Interviewer: What is the target?

Designer: It is a zinc-dependent phospholipase C family protein, or possibly one domain of it, from a Candidatus Woesearchaeota archaeon. The site is a largely helical surface where charged and hydrophobic side chains lie close together.

Interviewer: The binder is a nanobody, numbered sequentially along its chain.

The target sequence is: MKYLFLLIILLITPSAYAWKFETHQNIIETIYINLPQENQQSLNLTKLKEGSIIPDKDFKDNKKHHYPYSLTEAQKWLNNDTDLSINLGIASHYITDSFVAPHNIKKESYNLHSMFENQVKSYYPMVNCNNQTFTLIDLSKGVKNSKDWYVWLKTKDKKIPEKEVDEGAQFLFSIILNKLSATCKNLQAEVKEIPYFTANKIIFSFIVLSIGLYFLKN

The starting binder is: QVQLVESGGGSVQAGGSLRLSCAASGYTYSILVMAWFRQAPGKGDERVAVIIISSGSTNYADSVKGRFTISQDNAKNTVYLQMNSLKPEDTALYYCASRVLDDDGNSEYNWGQGTQVTVSS

Modelled complex:
């Protein structure tokens, strides 16, 4: 009993500089809808989204989610073409977790850690076509220090974790475009709509979600 | 729903080998991952090995890396755990588990009943 309790505490505390499942899935979905249509047709969005959470849900390898170990893991999965959509999803997890500011520095409460991450749980990042190209070795240049965390502790400003998600997503977009040999087009990252004729069950769910997103953004 | 049946457990002396099997039935075309977990006396559950069914890619706990191998036979909807160089610390109830492909990432593991492995000194 005592050792089980101590083990559980060690597993749920201080190594979690990580985005939530939903944030990872929103990132890879944003990348997908901004890819050229040819690439969208060759990829499977469900597999991309499931791949983006496998490192947390199935591998449970949190030690590998931050630079420098995340570079090795991301490269491994980017170079594995056996199921490209799953593997791009997996790589995306290691890449974007590298952009999370360290946020368990002075043993702050779990509620504060969770609040920081929850502010971007429903956030869809912005990505743009730009002339800046990255290679995976540039991952070290995106690594955050604890400055963002200490500013956030004072302000609770959701724009801080949102910016970290945006930066990770933009870096990831460049990496995936290069992997796919895809040409970036100026596509908008918008919440996708579903066709009315698939409607009755699904439209109700999206109306409720959209109302929730509206209130969270305003 | 996926159903999982484990077999191959038993008793063996330290240094020996065992091969566990997990046969999946039911809705097997949607399985994303299969895994082996174990529960030793006085300890919580430990994820031992994972295989991504579509690619065959694997991941292992550090405690078994290099000694245990997870593999699959897609024609039989079966995964195996080859356990070599067994130690008394490997004594546990071993569970097969699976997760299905799900749009929302909300699938949870389905569990088998478990098979006992006992490693004597």

How do they meet?

Designer: The binder's CDR3 lies against target E50, K57 and D58, and its CDR2 against target F59, W77 and I86. All structures and outcomes here come from a prediction model, not measurement, and real binding may differ.

Interviewer: What does S55G/L101E/Y109R do to the binder?

Designer: Predicted binding is much weaker, and the pose shifts. In CDR3, L101 rests against target T46, K47 and E50; glutamate gives that up and brings a negative charge near E50, a plausible cause. G55 gains a backbone hydrogen bond to target T82, and R109 a salt bridge to target D58. The starting design remains the current lead.

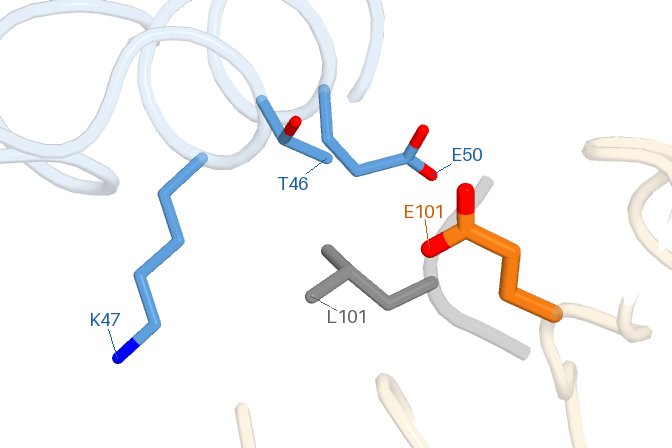
L101E beside target T46, K47 and E50, with the old side chain gray, the new one orange and target residues blue. In every panel, a dashed line is a polar contact in that particular model; only those that persist from model to model count as bonds in the text.

Interviewer: And S55I, in CDR2?

Designer: It is predicted to be beneficial and becomes the current lead. Serine only grazes target T82 and D83, whereas isoleucine reaches target I86. That hydrophobic contact probably outweighs the hydrogen bond lost between binder S57 and target N80.

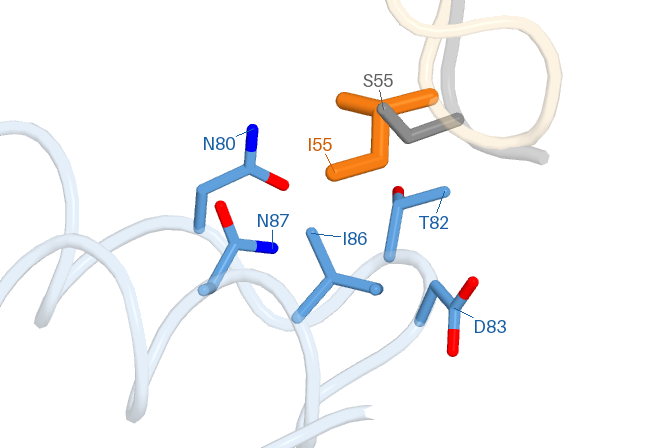
S55I with target N80, T82, D83, I86 and N87.

Interviewer: What about S30N/D102S/D103G?

Designer: Computed binding goes up, and all three are carried forward. The contacts don't explain it: position 30 in CDR1 has no stable partner, and 102 and 103 only skim the target before and after. Removing negative charge near target E50 may help.

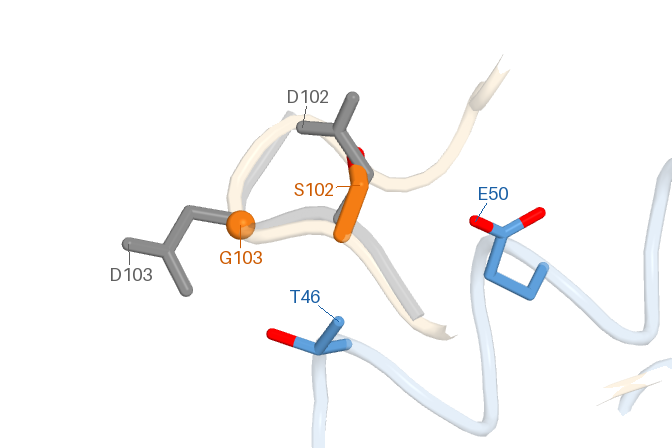
D102S and D103G near target T46 and E50.

Interviewer: How does S107Q fare?

Designer: It is predicted to be neutral and is not kept. This CDR3 position retains its backbone hydrogen bond to target K57 and loses the one to E50. Binder S102 and G103 gain bonds to E50 while N106 loses its own, so the changes seem to cancel.

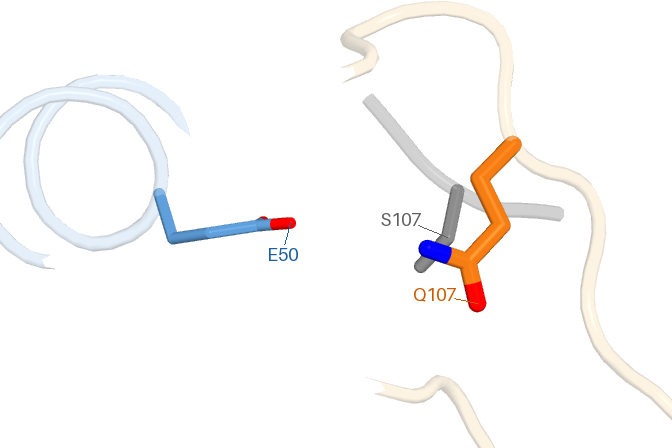
S107Q near target E50, with the old binder superposed on the new pose.

Interviewer: What happens with I55V/G105P/S107Q?

Designer: Predicted binding is stronger, making this the current lead. I55, by now lying against target T82 and D83, gives way to a valine against I86 and N87. G105 offers only a backbone hydrogen bond to target Q25; proline fits against F21, E22 and Q25, bonds to K57 through its backbone, and may stiffen the loop. Since S107Q alone is neutral, the other substitutions probably matter more, though their shares are unknown.

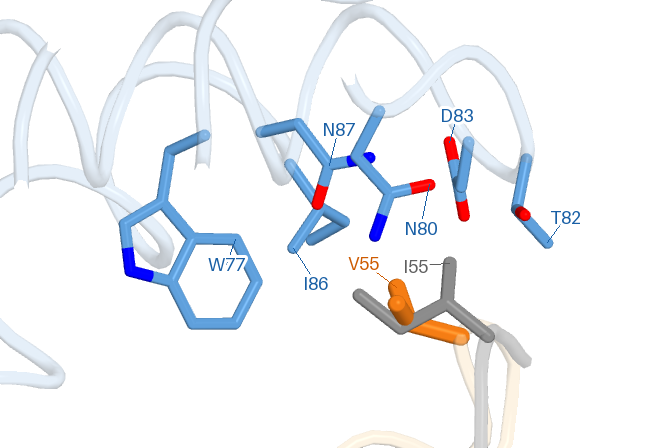
I55V among target W77, N80, T82, D83, I86 and N87.

Interviewer: And L101M/P105A/Y109F?

Designer: Computed binding goes down sharply. Methionine keeps leucine's partners, but alanine loses proline's packing with target E22 and Q25. Phenylalanine lacks the hydroxyl through which Y109 bonds to target D58. Either loss could contribute.

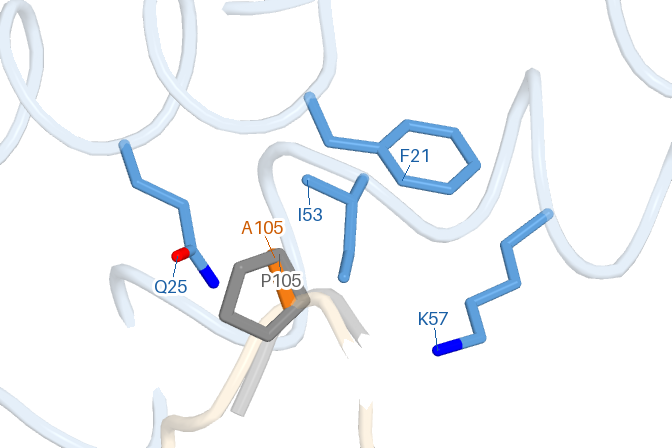
P105A with target F21, Q25, I53 and K57, the old binder superposed on the new pose.

Interviewer: What does G103A do?

Designer: Predicted binding is about the same, so glycine stays. Alanine preserves the backbone hydrogen bonds to target Q25 and E50 and adds contact with T46 and K49. A methyl group apparently fits without adding much.

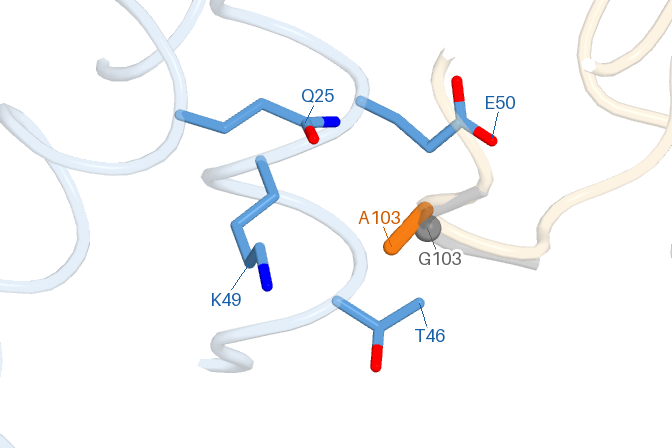
G103A with target Q25, T46, K49 and E50.

Interviewer: How about L32F/N59E/P105Q?

Designer: The set is computed to be strongly unfavorable. In CDR1, F32 adds target I86 to leucine's partners, E50 and I54. In CDR2, E59 still touches target F59 and gains salt bridges to K64 and K76, but sits near the like-charged E73. Q105 loses proline's fit against target E22 and Q25. New contacts need not make a better interface.

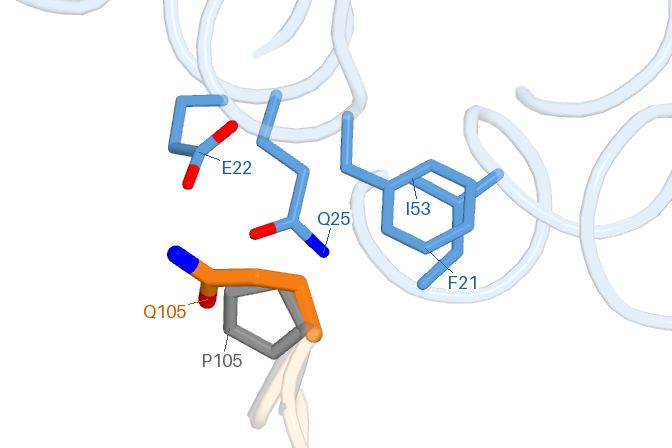
P105Q with target F21, E22, Q25 and I53.

Interviewer: What comes of V55A/L101R/Q107N?

Designer: Predicted binding is far weaker, with a shifted pose. A55 trades valine's packing on target I86 and N87 for a backbone bond to T82, while N107 keeps the backbone bond to target K57. R101 pairs with target E50 but lies near the positive K47, and binder R99 and S102 lose their salt bridge and side-chain bond to E50. The new arginine may be displacing useful partners.

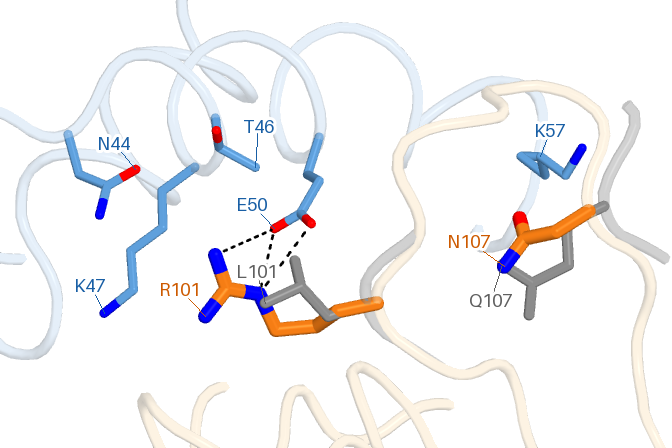
L101R and Q107N with target N44, T46, K47, E50 and K57, the old binder superposed on the new pose.

Interviewer: And S57D/S102Y/P105T?

Designer: This is predicted to be highly deleterious. D57 in CDR2 stays against target W77 and adds a salt bridge to K76. However, Y102 loses serine's hydrogen bonds to target E50, and T105 keeps none of proline's contacts. Loosening this stretch of CDR3 probably costs more than the salt bridge returns.

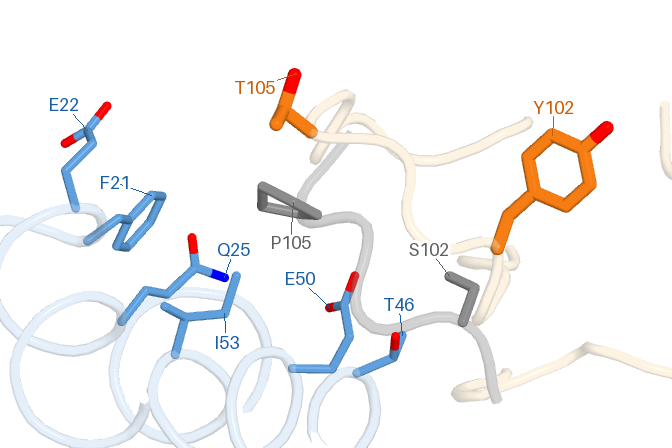
P105T and S102Y with target F21, E22, Q25, T46, E50 and I53.

Interviewer: What about V33L/L101F/P105G?

Designer: Computed binding goes down steeply. L33 in CDR1 adds target I54 to valine's contact with D58, and F101 exchanges target T46 for I86. G105 has no lasting contact, and binder G103 loses its bond to target Q25. Losing the proline ring is a likely factor, though the bulkier residues may also fit poorly.

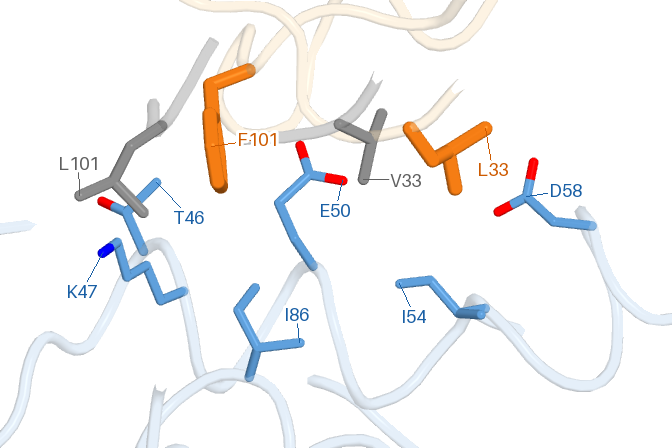
L101F and V33L with target T46, K47, E50, I54, D58 and I86.

Interviewer: How does L32V/S102A/P105N turn out?

Designer: Predicted binding is weaker. The shorter V32 no longer reaches target I54, and A102 loses serine's hydrogen bonds to target E50. N105 still touches target F21 and E22 and hydrogen-bonds to E22, but gives up Q25 and K57. The losses are spread across all three positions.

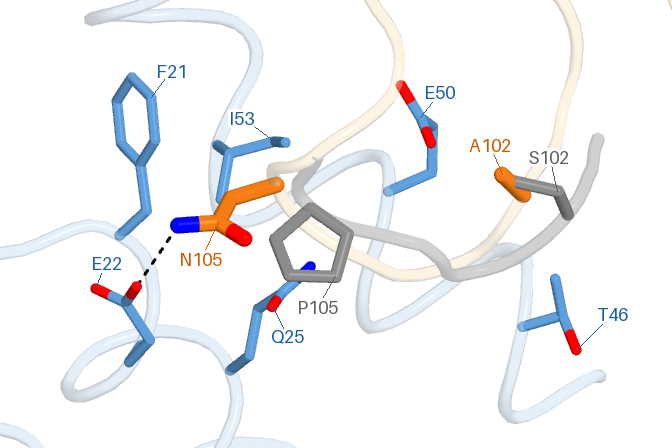
P105N and S102A with target F21, E22, Q25, T46, E50 and I53.

Interviewer: And S57E/R99Y/Y109A?

Designer: It is computed to be very unfavorable, and the binder cannot be placed reliably, so the new contacts are unknown. In the current lead, S57 touches target W77, R99 in CDR3 forms salt bridges with target E50 and D58, and Y109 bonds to D58. Stripping those acidic residues of their partners is a plausible explanation.

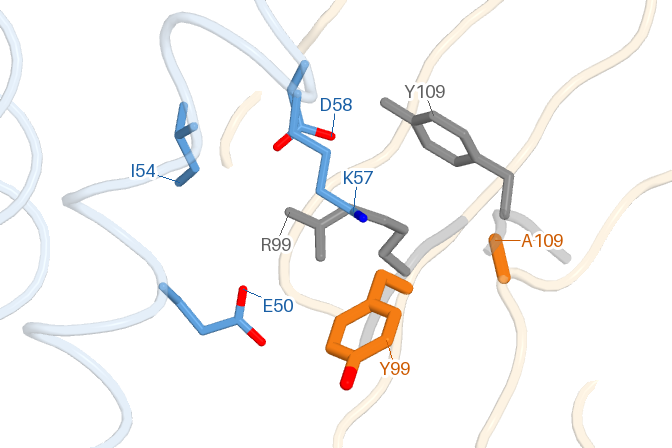
R99Y and Y109A with target E50, I54, K57 and D58, the variant superposed on the earlier design's pose.

Interviewer: What does V100S/L101I/G103D do?

Designer: Computed binding goes down. Position 100 only brushes target E50 either way. I101 keeps target K47 but loses T46 and E50, suggesting that side-chain shape matters. D103 replaces glycine's backbone bonds to target Q25 and E50 with a hydrogen bond to T46, and returns negative charge to the loop. Binder P105 also slips off target F21 and Q25.

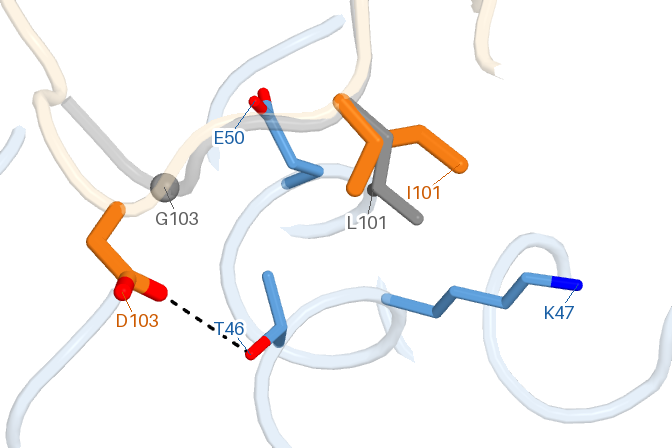
L101I and G103D with target T46, K47 and E50, the old binder superposed on the new pose.

Interviewer: And Y109R by itself?

Designer: It is predicted to be neutral, so tyrosine stays. Arginine replaces the hydrogen bond to target D58 with a salt bridge and also bonds to the backbone of K57. Either residue seems an adequate partner for D58. This suggests that S55G or L101E drives the drop in the first trial, although the surrounding sequence differs.

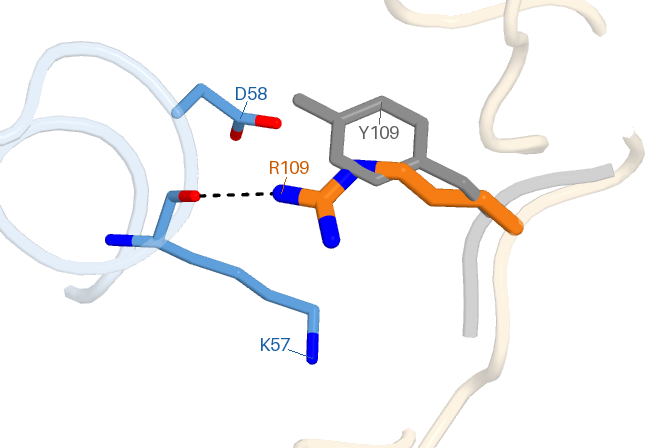
Y109R with target K57 and D58.

Interviewer: How about L101H/P105A/Y109V?

Designer: Predicted binding is much weaker. H101 hydrogen-bonds to target E50 but leaves T46 and K47, while binder R99 loses its salt bridge to E50. A105 gives up target E22 and Q25, and V109 no longer engages target D58. Any of these could contribute.

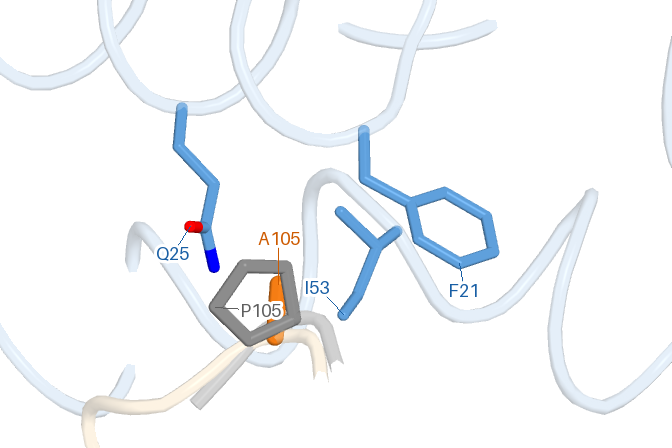
P105A with target F21, Q25 and I53, the old binder superposed on the new pose.

Interviewer: What happens with Y29S/V100G/Q107S?

Designer: Computed binding is essentially unchanged, and the current lead stands. Position 29 in CDR1 has no consistent target contact, 100 still only grazes target E50, and 107 keeps its backbone bond to target K57. These side chains appear to contribute little.

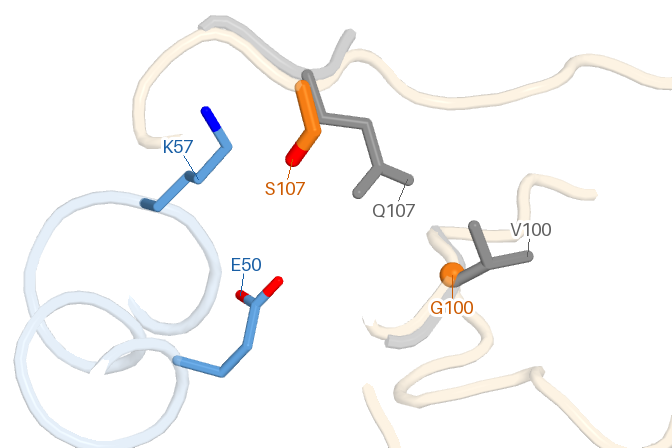
Q107S and V100G with target E50 and K57.

Interviewer: And L32D/L101R/S102F?

Designer: The combination is predicted to be severely deleterious, and no trustworthy pose emerges. L32, L101 and S102 all contact target E50 in the current lead. Surrounding it with new charges and a bulky ring may disrupt the fit, but that is only an inference.

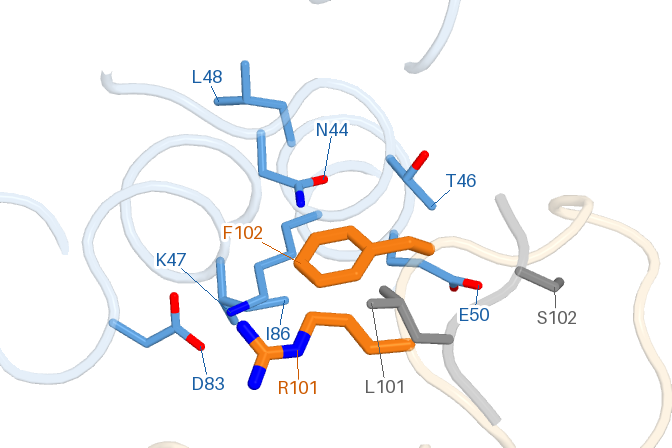
L101R and S102F with target N44, T46, K47, L48, E50, D83 and I86, the variant superposed on the earlier design's pose.

Interviewer: Which design is best overall?

Designer: The one from the fifth trial, carrying S30N/S55V/D102S/D103G/G105P/S107Q. Its predicted binding is far stronger than the starting binder's, and its interface is modelled with confidence.

Its sequence is: QVQLVESGGGSVQAGGSLRLSCAASGYTYNILVMAWFRQAPGKGDERVAVIIISVGSTNYADSVKGRFTISQDNAKNTVYLQMNSLKPEDTALYYCASRVLSGDPNQEYNWGQGTQVTVSS

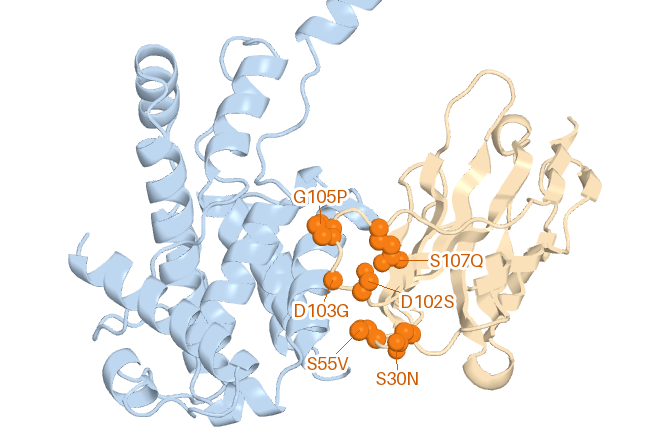
The final complex, with the target pale blue, the binder pale orange and side chains that differ from the start as orange spheres.

Interviewer: What does this target want from a binder?

Designer: The predictions favor satisfying its acidic center. Binder R99 bridges target E50 and D58, S102 hydrogen-bonds to E50, and tyrosine or arginine at 109 engages D58. Around that center, they favor leucines at binder 32 and 101, glycine or alanine at 103, and proline at 105 against target F21, E22 and Q25. In CDR2, they favor a branched hydrophobic residue at 55 near target I86, with binder I52 covering target I54, F59 and W77. Binder positions 29, 100 and 107 look tolerant.

They disfavor acidic residues at binder 101 to 103, aromatic rings at 102, replacing L101 or P105, and leaving target D58 without a polar partner at 109. Those warnings come from combined substitutions, so individual blame is uncertain. Overall, the predictions favor preserving the close fit of CDR3 over adding salt bridges at its expense.